User: An arginine juts from a helical surface rich in glutamates on my target, an Hpt domain-containing protein from Paracoccaceae. The binder is an antibody Fv.

Target: MGLDAFQEVVDLFFIEVEEALEALMHGPGLEAQLHFLKGAALNLGFTEFAALCQSGETMAAAGRPREVRLHLIRAAYGTARDHFLAEWEWRLAA

Starting binder: VH: QVQLKESGPGLVAPSQSLSITCTVSGFSLTSSRVNWVRQPPGKGLEWLGMIDYDGYPYYNSALKSRLSISKDNSKSQVFLKMNSLHTDDTARYYCARSKKAKFDYWGQGTTLTVSS VL: DIQMTQSPASLSASVGETVTITCRASGNIIKYLAWYQQKQGKSPQLLVYYASKLGDGVPSRFSGSGSGTQYSLKINSLQPEDFGSYYCQHSDLSTSTFGGGTKLEIK

Predicted structure:
Amino acid sequence: MGLDAFQEVVDLFFIEVEEALEALMHGPGLEAQLHFLKGAALNLGFTEFAALCQSGETMAAAGRPREVRLHLIRAAYGTARDHFLAEWEWRLAA
Amino acid sequence: QVQLKESGPGLVAPSQSLSITCTVSGFSLTSSRVNWVRQPPGKGLEWLGMIDYDGYPYYNSALKSRLSISKDNSKSQVFLKMNSLHTDDTARYYCARSKKAKFDYWGQGTTLTVSS
Amino acid sequence: DIQMTQSPASLSASVGETVTITCRASGNIIKYLAWYQQKQGKSPQLLVYYASKLGDGVPSRFSGSGSGTQYSLKINSLQPEDFGSYYCQHSDLSTSTFGGGTKLEIK
């Protein structure tokens, strides 16, 4: 697998995670959605994103899914992603 | 048959406020995002903002202080408000549905002229 | 915020030629890049999303490519109906930015 093919796999993983983030909605499926995203966050090492997914999962499990602040979860992901991609580009250029 | 249609005042004086309505059909506002985009005469496209499924709005950072986006899910309507209009705000205003990072359906647009 | 630099600003070509339009992003956009065609007086129409996936009904003479910060739209064998303006666009979960546009004139 060449460097371009490896970058394609990384890009596809981010696209999958971001589609799952876009699909977040208040409702009966939210606990499972946040559980999935927590796993992805931990695999990426995005610890603040993972913590927000965990907190939201706990709220949804307690019958309070409408209290989960979805925009904050998406924002924490975006911040971590931007930092990760900036370091990724630096490492590839080195 | 996804459709979006913009309606607005057409002509507005400087310093007044703009209100434009996007009426949608063929999809639910709880399952898609709706974006606002404008295009001044002879110029390019400028994204203004969007409203998420749960009603949370996002804005172009340069225009955020003057913009407000909201919706009424039961009426299938999305609203754009812009305060403190200038002649530079003269443009065609579009609403567009987005899903999976693509704007796949656009309204025909409505023209706003800001003139004294 | 991501800035999109699109080039060229205008381009003239003959029917049957192949043209390429480019966009450079100010940071890695992980293929969150779409291309739109806008004919005079009409709404934009989706051509490409995720850098390389064709929209529904888009002719195969259009193709998108790129990764990281650099992306291209290629139009093979230009047809008279391809005349118009083309825009690249980055969008993510909270923002969107259009490139400055390319006006394609057919000789």
């Amino acid at each position: 697998m060449g460097l371009d093919a490896f970058q394609e796999v990384v890009d596809l993983f981010f696209i999958e995670v971001e589609e799952a983030l876009e699909a977040l909605m208040h409702g009966p499926g939210l606990e499972a959605q946040l559980h999935f995203l927590k796993g992805a966050a931990l695999n990426l090492g995005f610890t603040e994103f993972a913590a927000l997914c965990q907190s939201g999962e706990t709220m949804a499990a307690a019958g309070r899914p409408r209290e989960v602040r979805l925009h904050l979860i998406r924002a924490a992901y975006g911040t971590a992603r931007d930092h990760f991609l900036a370091e990724w580009e630096w490492r590839l250029a080195a | 048959q996804v459709q979006l249609k913009e309606s607005g005042p057409g002509l507005v004086a400087p310093s007044q406020s703009l209100s434009i309505t996007c009426t949608v059909s063929g999809f639910s506002l709880t399952s898609s995002r709706v974006n606002w985009v404008r295009q001044p005469p002879g110029k390019g496209l400028e994204w203004l903002g969007m409203i998420d499924y749960d009603g949370y709005p996002y804005y172009n950072s340069a225009l955020k202080s003057r913009l407000s986006i909201s919706k009424d899910n039961s009426k299938s309507q999305v609203f754009l408000k812009m305060n403190s209009l200038h002649t530079d705000d003269t443009a065609r205003y579009y609403c567009a549905r987005s899903k999976k990072a693509k704007f796949d359906y656009w309204g025909q647009g409505t023209t706003l002229t800001v003139s004294s | 915020d991501i800035q999109m630099t699109q080039s060229p600003a205008s381009l003239s070509a003959s029917v049957g030629e192949t043209v390429t339009i480019t966009c450079r992003a100010s940071g890695n956009i992980i293929k969150y890049l779409a291309w739109y065609q806008q004919k005079q007086g009409k709404s934009p129409q989706l051509l490409v999303y995720y850098a390389s996936k064709l929209g529904d009904g888009v002719p195969s003479r259009f193709s998108g490519s790129g990764s990281g910060t650099q992306y291209s739209l290629k139009i093979n064998s230009l047809q008279p109906e391809d005349f118009g303006s083309y825009y690249c666009q980055h969008s993510d979960l909270s923002t969107s930015t259009f490139g400055g546009g390319t006006k394609l004139e057919i000789k």

Model: That is Arg74. Target residues go unprefixed, while H: and L: mark the binder's heavy and light chains, each numbered sequentially. All structures and binding outcomes here are computed estimates, with no measurement behind them. Each candidate is built on and compared with the best design so far, the template.

User: What does H:K102R do?

Model: H:Lys102 has no stable contact with the target. The candidate scores level with the template. Arginine finds no steady partner either, which probably explains the tie.

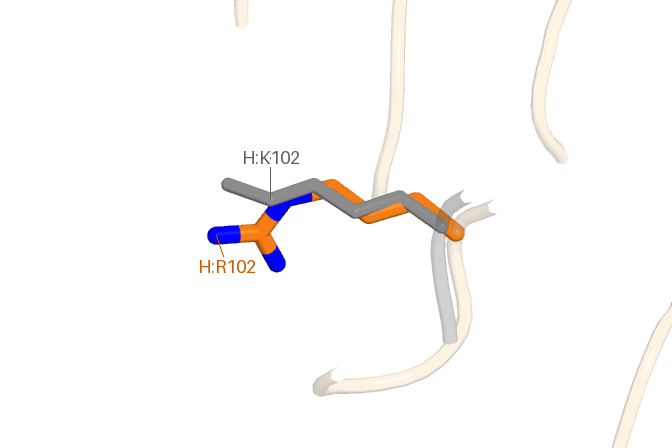
H:K102R has no target residue near enough to draw; close-ups show old side chains gray, new ones orange and target residues blue. Only one of the repeated predictions is pictured each time, with dashes for its possible hydrogen bonds; a bond that most other predictions lack is treated as absent in the text.

User: And H:Y56Q + H:K100P?

Model: H:Tyr56 rests against His71, while H:Lys100 lies against Glu19 and hydrogen-bonds to Glu22 through its backbone. This is a far poorer predicted binder. No reliable placement emerges. Proline lacks a backbone NH and might disrupt that bond, but either mutation could be responsible.

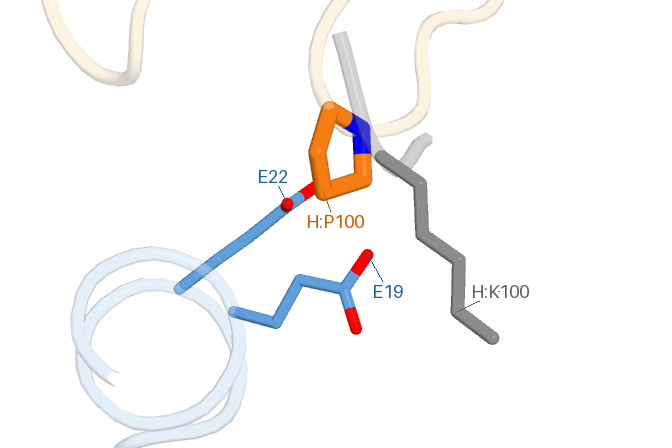
H:K100P near Glu19 and Glu22, overlaid on the template's pose.

User: What about H:S31T + H:K99Y?

Model: H:Ser31 has no steady partner, and H:Lys99 grazes Glu22. By the score, the candidate is comparable. Threonine only brushes Met25 and tyrosine Glu22, apparently too lightly to matter.

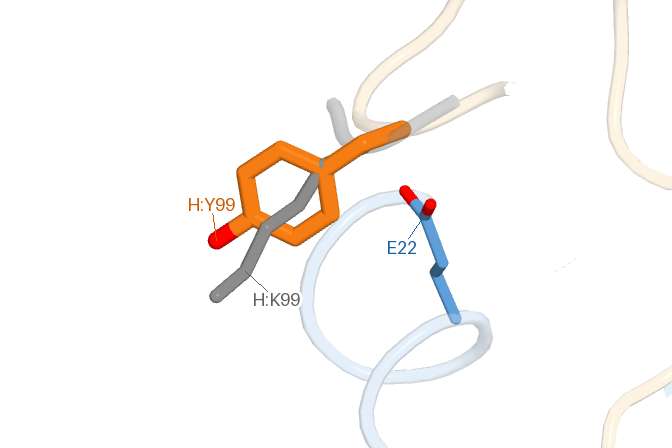
H:K99Y beside Glu22.

User: How about H:K100H + H:A101H + L:I30Y?

Model: H:Lys100 engages Glu19 and Glu22, H:Ala101 skims Glu22, and L:Ile30 nestles against Phe14 and Leu85. By the model, this candidate is far less likely to bind. Its position on the target is uncertain, so contacts cannot explain why.

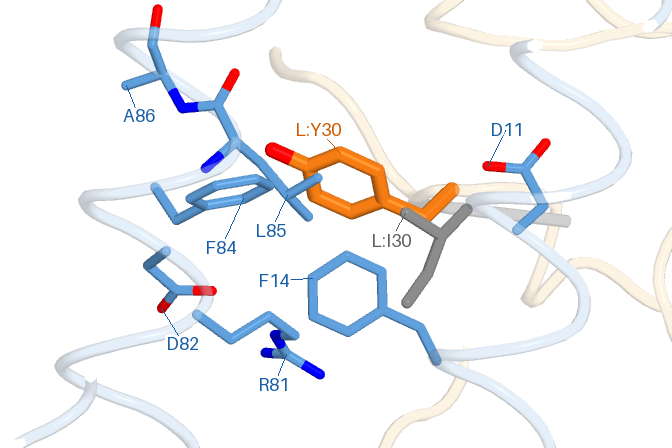
L:I30Y near Phe14, Arg81 and Leu85, overlaid on the template's pose.

User: What happens with H:Y53K?

Model: H:Tyr53 leans on Glu22 and Ala23. The candidate scores above the template and replaces it. Lysine hydrogen-bonds to the Glu22 backbone, and H:Asp54 gains a salt bridge to Arg74. A flexible donor may suit the carbonyls at this helix end better than a ring does.

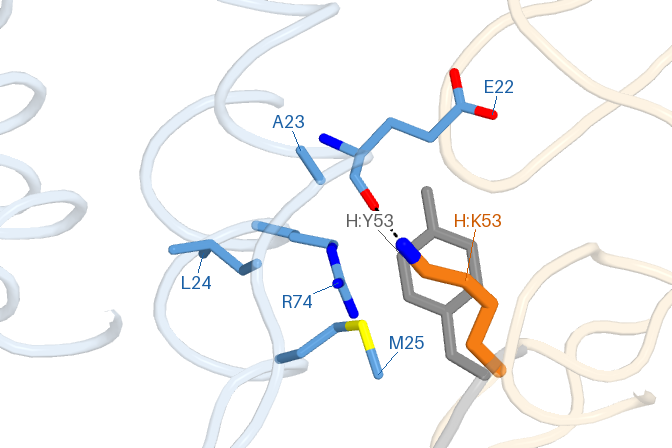
H:Y53K with Glu22, Ala23 and Arg74.

User: And H:D52W + H:K99Y?

Model: H:Asp52 forms a salt bridge with Arg74, and H:Lys99 grazes Glu22. The pair gives a better predicted binder and is carried forward. Tryptophan lies against Glu22 and Arg74, H:Tyr99 meets Glu22, and H:Tyr58 gains a hydrogen bond to Arg74. Broad rings plausibly cover these long side chains while H:Asp54 still balances the arginine, though neither mutation is isolated.

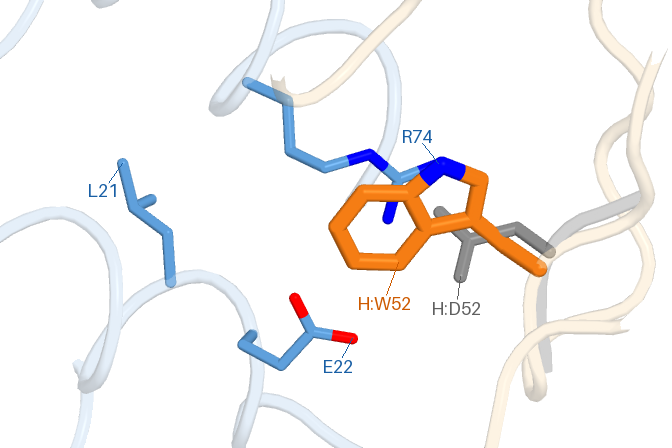
H:D52W with Leu21, Glu22 and Arg74.

User: What of H:T30V + H:R33Y + L:I30R?

Model: H:Thr30 skims Met25, H:Arg33 now pairs with Glu22, and L:Ile30 touches Asp11, Phe14, Arg81 and Leu85. The result is far inferior by the score. Valine still skims Met25, tyrosine trades the salt bridge for a bond to the Glu22 backbone, and L:Arg30 pairs with Glu18 but approaches Arg81. Repulsion there may contribute, as may the lost bridge from L:Lys31 to Glu8.

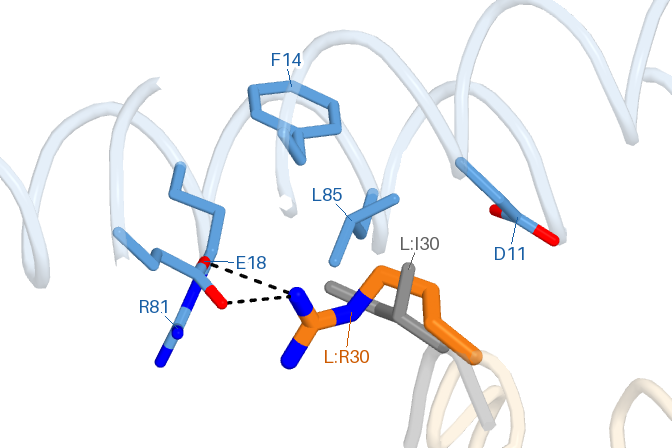
L:I30R among Phe14, Glu18, Arg81 and Leu85.

User: What does L:Y50A do?

Model: L:Tyr50 covers Ile15 and Glu19, hydrogen-bonding to the latter. By the model, binding is about as likely as before. Alanine keeps none of those contacts, so they appear dispensable here. The template keeps its tyrosine.

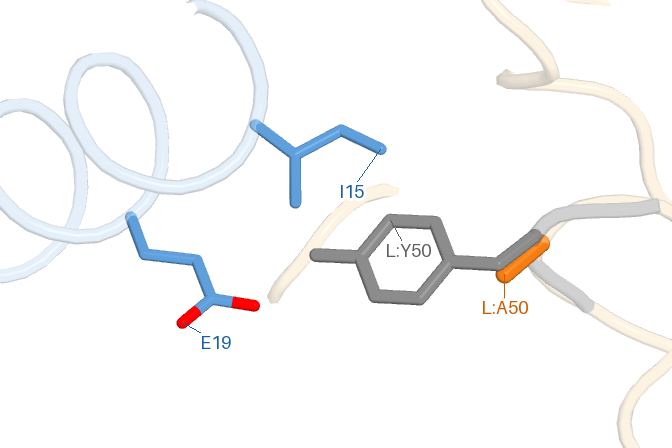
L:Y50A beside Ile15 and Glu19.

User: And H:Y58G + L:L93F?

Model: H:Tyr58 hydrogen-bonds to Arg74, and L:Leu93 sits against Leu21 and Tyr77. This scores far below the template. Glycine loses the bond, while phenylalanine additionally reaches Glu18 and Arg74. A loosened backbone or crowding by the ring could be the cause.

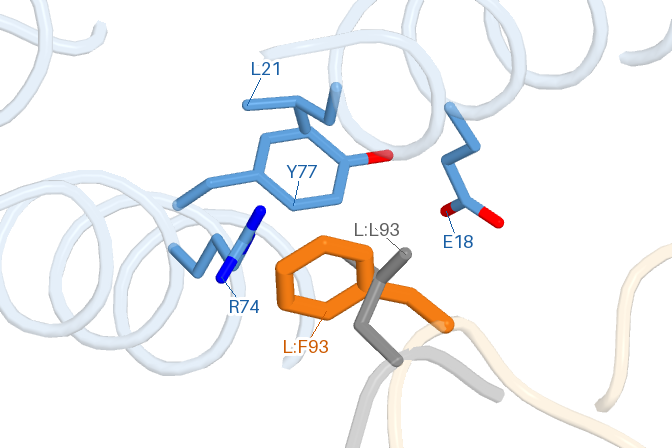
L:L93F among Glu18, Leu21, Arg74 and Tyr77.

User: How does H:Y56F + L:N28D + L:Y50W fare?

Model: H:Tyr56 contacts His71, L:Asn28 contacts Leu85, and L:Tyr50 covers Ile15 and Glu19. It is a much poorer predicted binder. Phenylalanine keeps His71, tryptophan keeps only Ile15, and L:Asp28 bonds through its backbone to Glu89. That brings two negative charges together, a possible penalty.

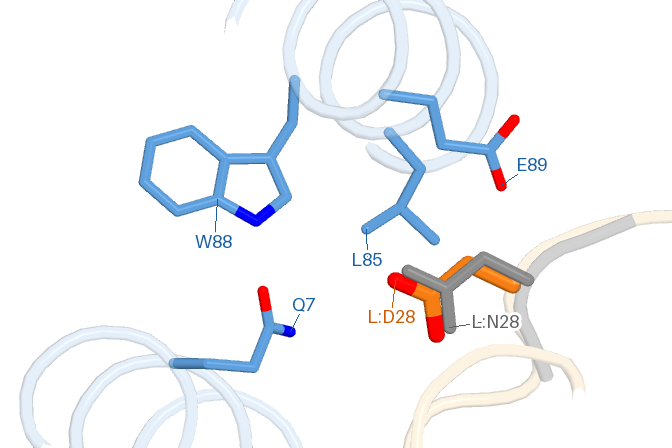
L:N28D near Leu85, Trp88 and Glu89.

User: What about H:K53N?

Model: H:Lys53 bonds to the backbone of Glu22 and Ala23. The candidate scores about the same. Asparagine bonds to the Leu24 backbone instead, suggesting that either polar side chain serves.

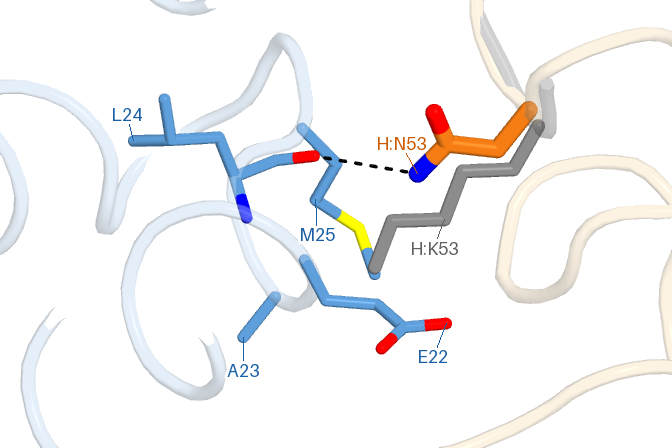
H:K53N beside Glu22, Ala23, Leu24 and Met25.

User: And H:R33Y + H:Y58E + L:D92E?

Model: H:Arg33 pairs with Glu22, H:Tyr58 bonds to Arg74, and L:Asp92 pairs with Arg81. Binding becomes far less likely, by the model. H:Tyr33 hydrogen-bonds to Glu22, and H:Glu58 finds no steady partner. L:Glu92 retains Arg81, but its extra length brings it near Glu18 and Asp82, which may repel it.

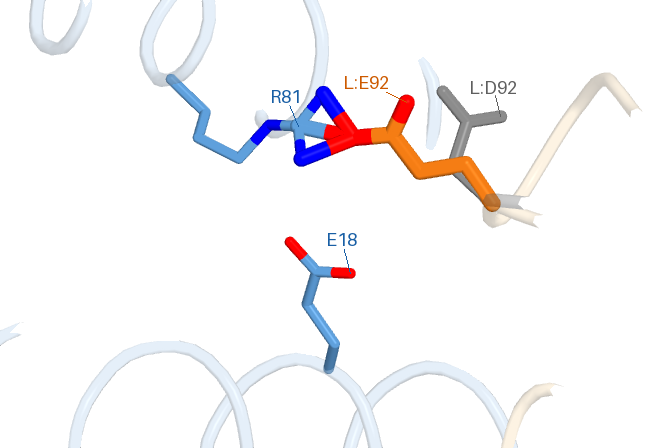
L:D92E with Glu18 and Arg81.

User: What comes of L:K31Q + L:Y32P + L:L93F?

Model: L:Lys31 pairs with Glu8, L:Tyr32 touches Ile15 and bonds to Glu18, and L:Leu93 meets Leu21 and Tyr77. By the score, the candidate is inferior. Glutamine merely brushes Asp11, proline loses contact, and phenylalanine again spreads to Glu18 and Arg74. Lost charge pairing, a constrained loop or crowding could each contribute.

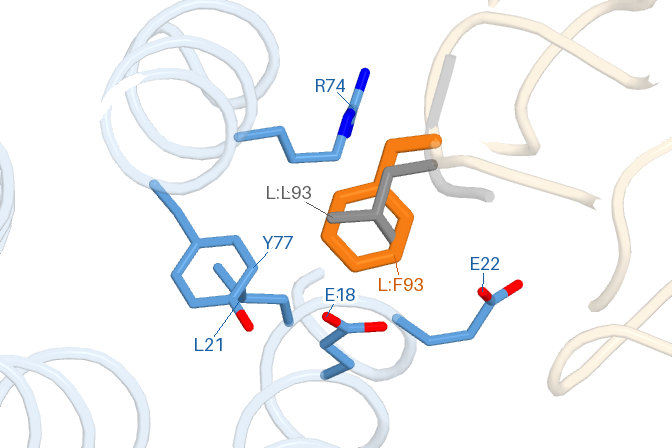
L:L93F with Glu18, Leu21, Glu22, Arg74 and Tyr77.

User: How about H:S31T + H:K53N?

Model: H:Ser31 lacks a stable contact, and H:Lys53 holds the backbone of Glu22 and Ala23. This is an equivalent predicted binder. Asparagine again bonds to the Leu24 backbone, and threonine's light touch on Met25 seems to add nothing.

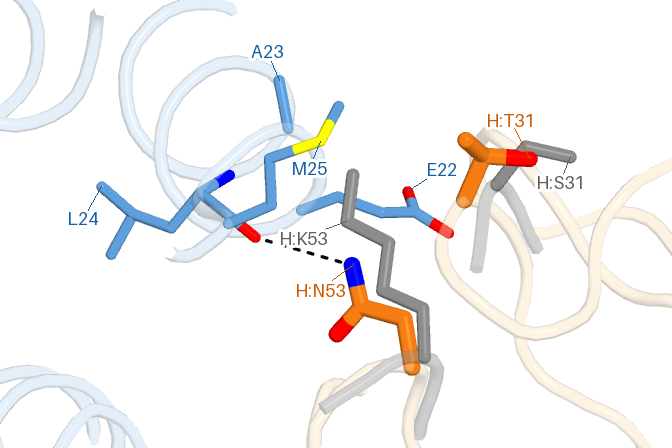
H:S31T + H:K53N near Glu22, Ala23, Leu24 and Met25.

User: And H:D54Y + H:Y56D + L:Y50T?

Model: H:Asp54 touches Leu70 and pairs with Arg74, H:Tyr56 rests on His71, and L:Tyr50 covers Ile15 and Glu19. The candidate scores far below the template. H:Tyr54 reaches Met25, His26 and Leu70, H:Asp56 keeps His71 and takes over the Arg74 bridge, and threonine grazes Ile15. Since alanine is tolerated in place of L:Tyr50, suspicion falls on the heavy chain, where the acid's position may matter.

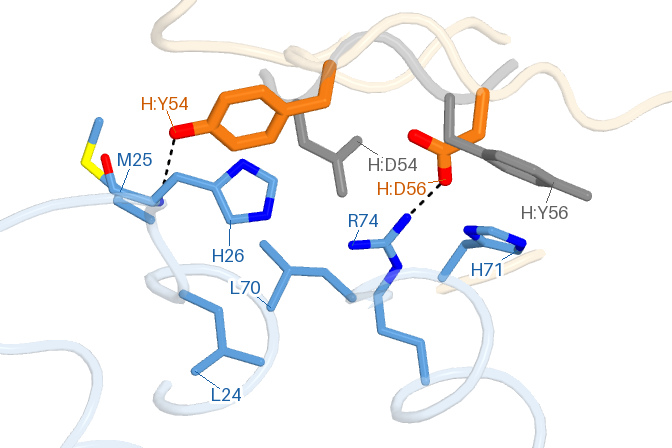
H:D54Y + H:Y56D with Met25, His26, Leu70, His71 and Arg74.

User: What does H:R33N + L:N28V + L:I30M do?

Model: H:Arg33 pairs with Glu22, L:Asn28 touches Leu85, and L:Ile30 occupies the patch around Phe14 and Leu85. The score is essentially unchanged. Asparagine hardly reaches Glu22, valine meets Glu89, and methionine keeps Phe14 and Leu85 covered. Another nonpolar chain seems acceptable there, and the lost salt bridge is either dispensable or offset.

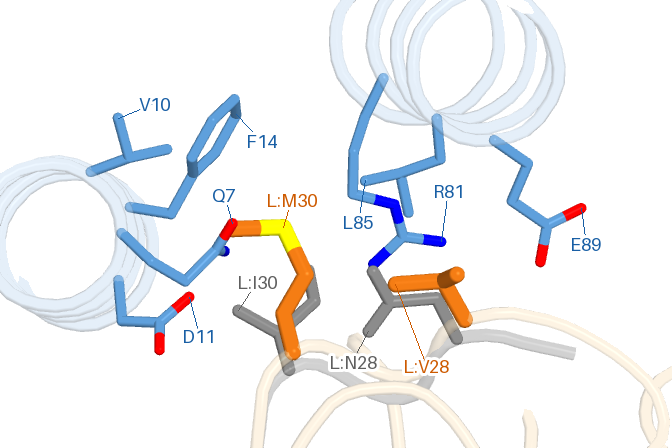
L:N28V + L:I30M near Phe14, Leu85 and Glu89.

User: What about H:K53N + H:P57A + L:Y32L?

Model: H:Lys53 holds the backbone of Glu22 and Ala23, H:Pro57 has no steady partner, and L:Tyr32 engages Ile15 and Glu18. Superior by the score, this becomes the template. Asparagine only skims Leu24 and Met25, alanine has no stable contact, and leucine grazes Ile15 and Glu18. Elsewhere, L:Lys31 gains a salt bridge to Asp11, H:Arg33 settles against Glu22, and H:Lys100 regains its backbone bond to Glu22. The benefit may come indirectly from loop adjustments, and H:K53N alone gives none.

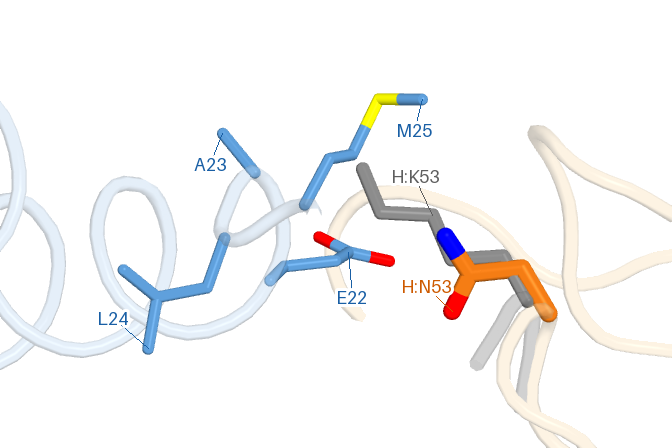
H:K53N with Glu22, Ala23, Leu24 and Met25.

User: And L:L32I + L:Y50F?

Model: L:Leu32 grazes Ile15 and Glu18, while L:Tyr50 covers Ile15 and bonds to Glu19. The candidate is far less likely to bind, by the model. Isoleucine brushes only Glu18, and phenylalanine keeps both contacts without the hydrogen bond. L:Y50A loses that bond harmlessly in the earlier template, so the contacts do not explain so large a drop.

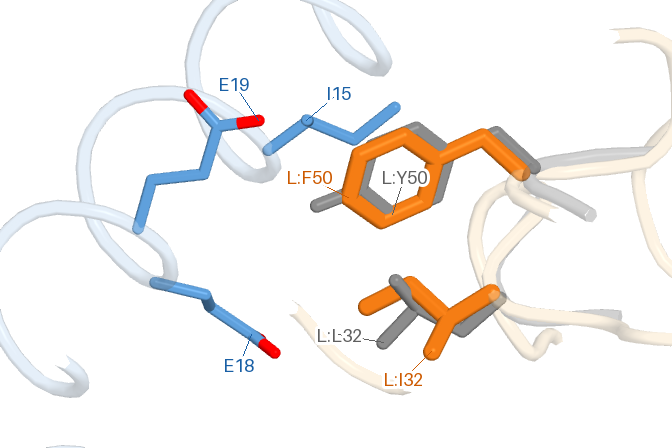
L:L32I + L:Y50F beside Ile15, Glu18 and Glu19.

User: Which design is best overall?

Model: The one carrying H:D52W + H:Y53N + H:P57A + H:K99Y + L:Y32L. It is a far better predicted binder than the start, with a confidently modelled interface.

Final binder: VH: QVQLKESGPGLVAPSQSLSITCTVSGFSLTSSRVNWVRQPPGKGLEWLGMIWNDGYAYYNSALKSRLSISKDNSKSQVFLKMNSLHTDDTARYYCARSYKAKFDYWGQGTTLTVSS VL: DIQMTQSPASLSASVGETVTITCRASGNIIKLLAWYQQKQGKSPQLLVYYASKLGDGVPSRFSGSGSGTQYSLKINSLQPEDFGSYYCQHSDLSTSTFGGGTKLEIK

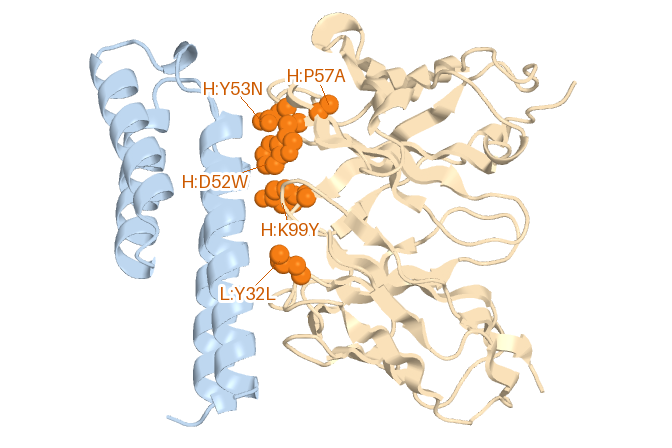
The whole complex, with the target pale blue, the binder pale orange and side chains that differ from the start as orange spheres.

User: What does this target want from a binder?

Model: The predictions favor an aromatic ring across Glu22 and Arg74, supplied by H:Trp52, with H:Tyr56 against His71, H:Lys100 along Glu19 and Glu22, and a polar side chain at H:53. They favor complementary charges too: H:Asp54 for Arg74, L:Asp92 for Arg81, L:Lys31 for Glu8 and Asp11, and, less strictly, H:Arg33 for Glu22. Moderately sized nonpolar chains suit the hydrophobic patches, with L:Ile30 or methionine on Phe14 and Leu85, and L:Leu93 on Leu21 and Tyr77.

What to avoid is less certain, because every setback combines mutations. The predictions disfavor candidates that put like charges near Arg81, Glu18 or Glu89, replace H:Lys100, H:Tyr56 or H:Tyr58, or enlarge L:Leu93 to phenylalanine. They also favor keeping L:Leu32 with L:Tyr50, where even a conservative double swap scores far lower.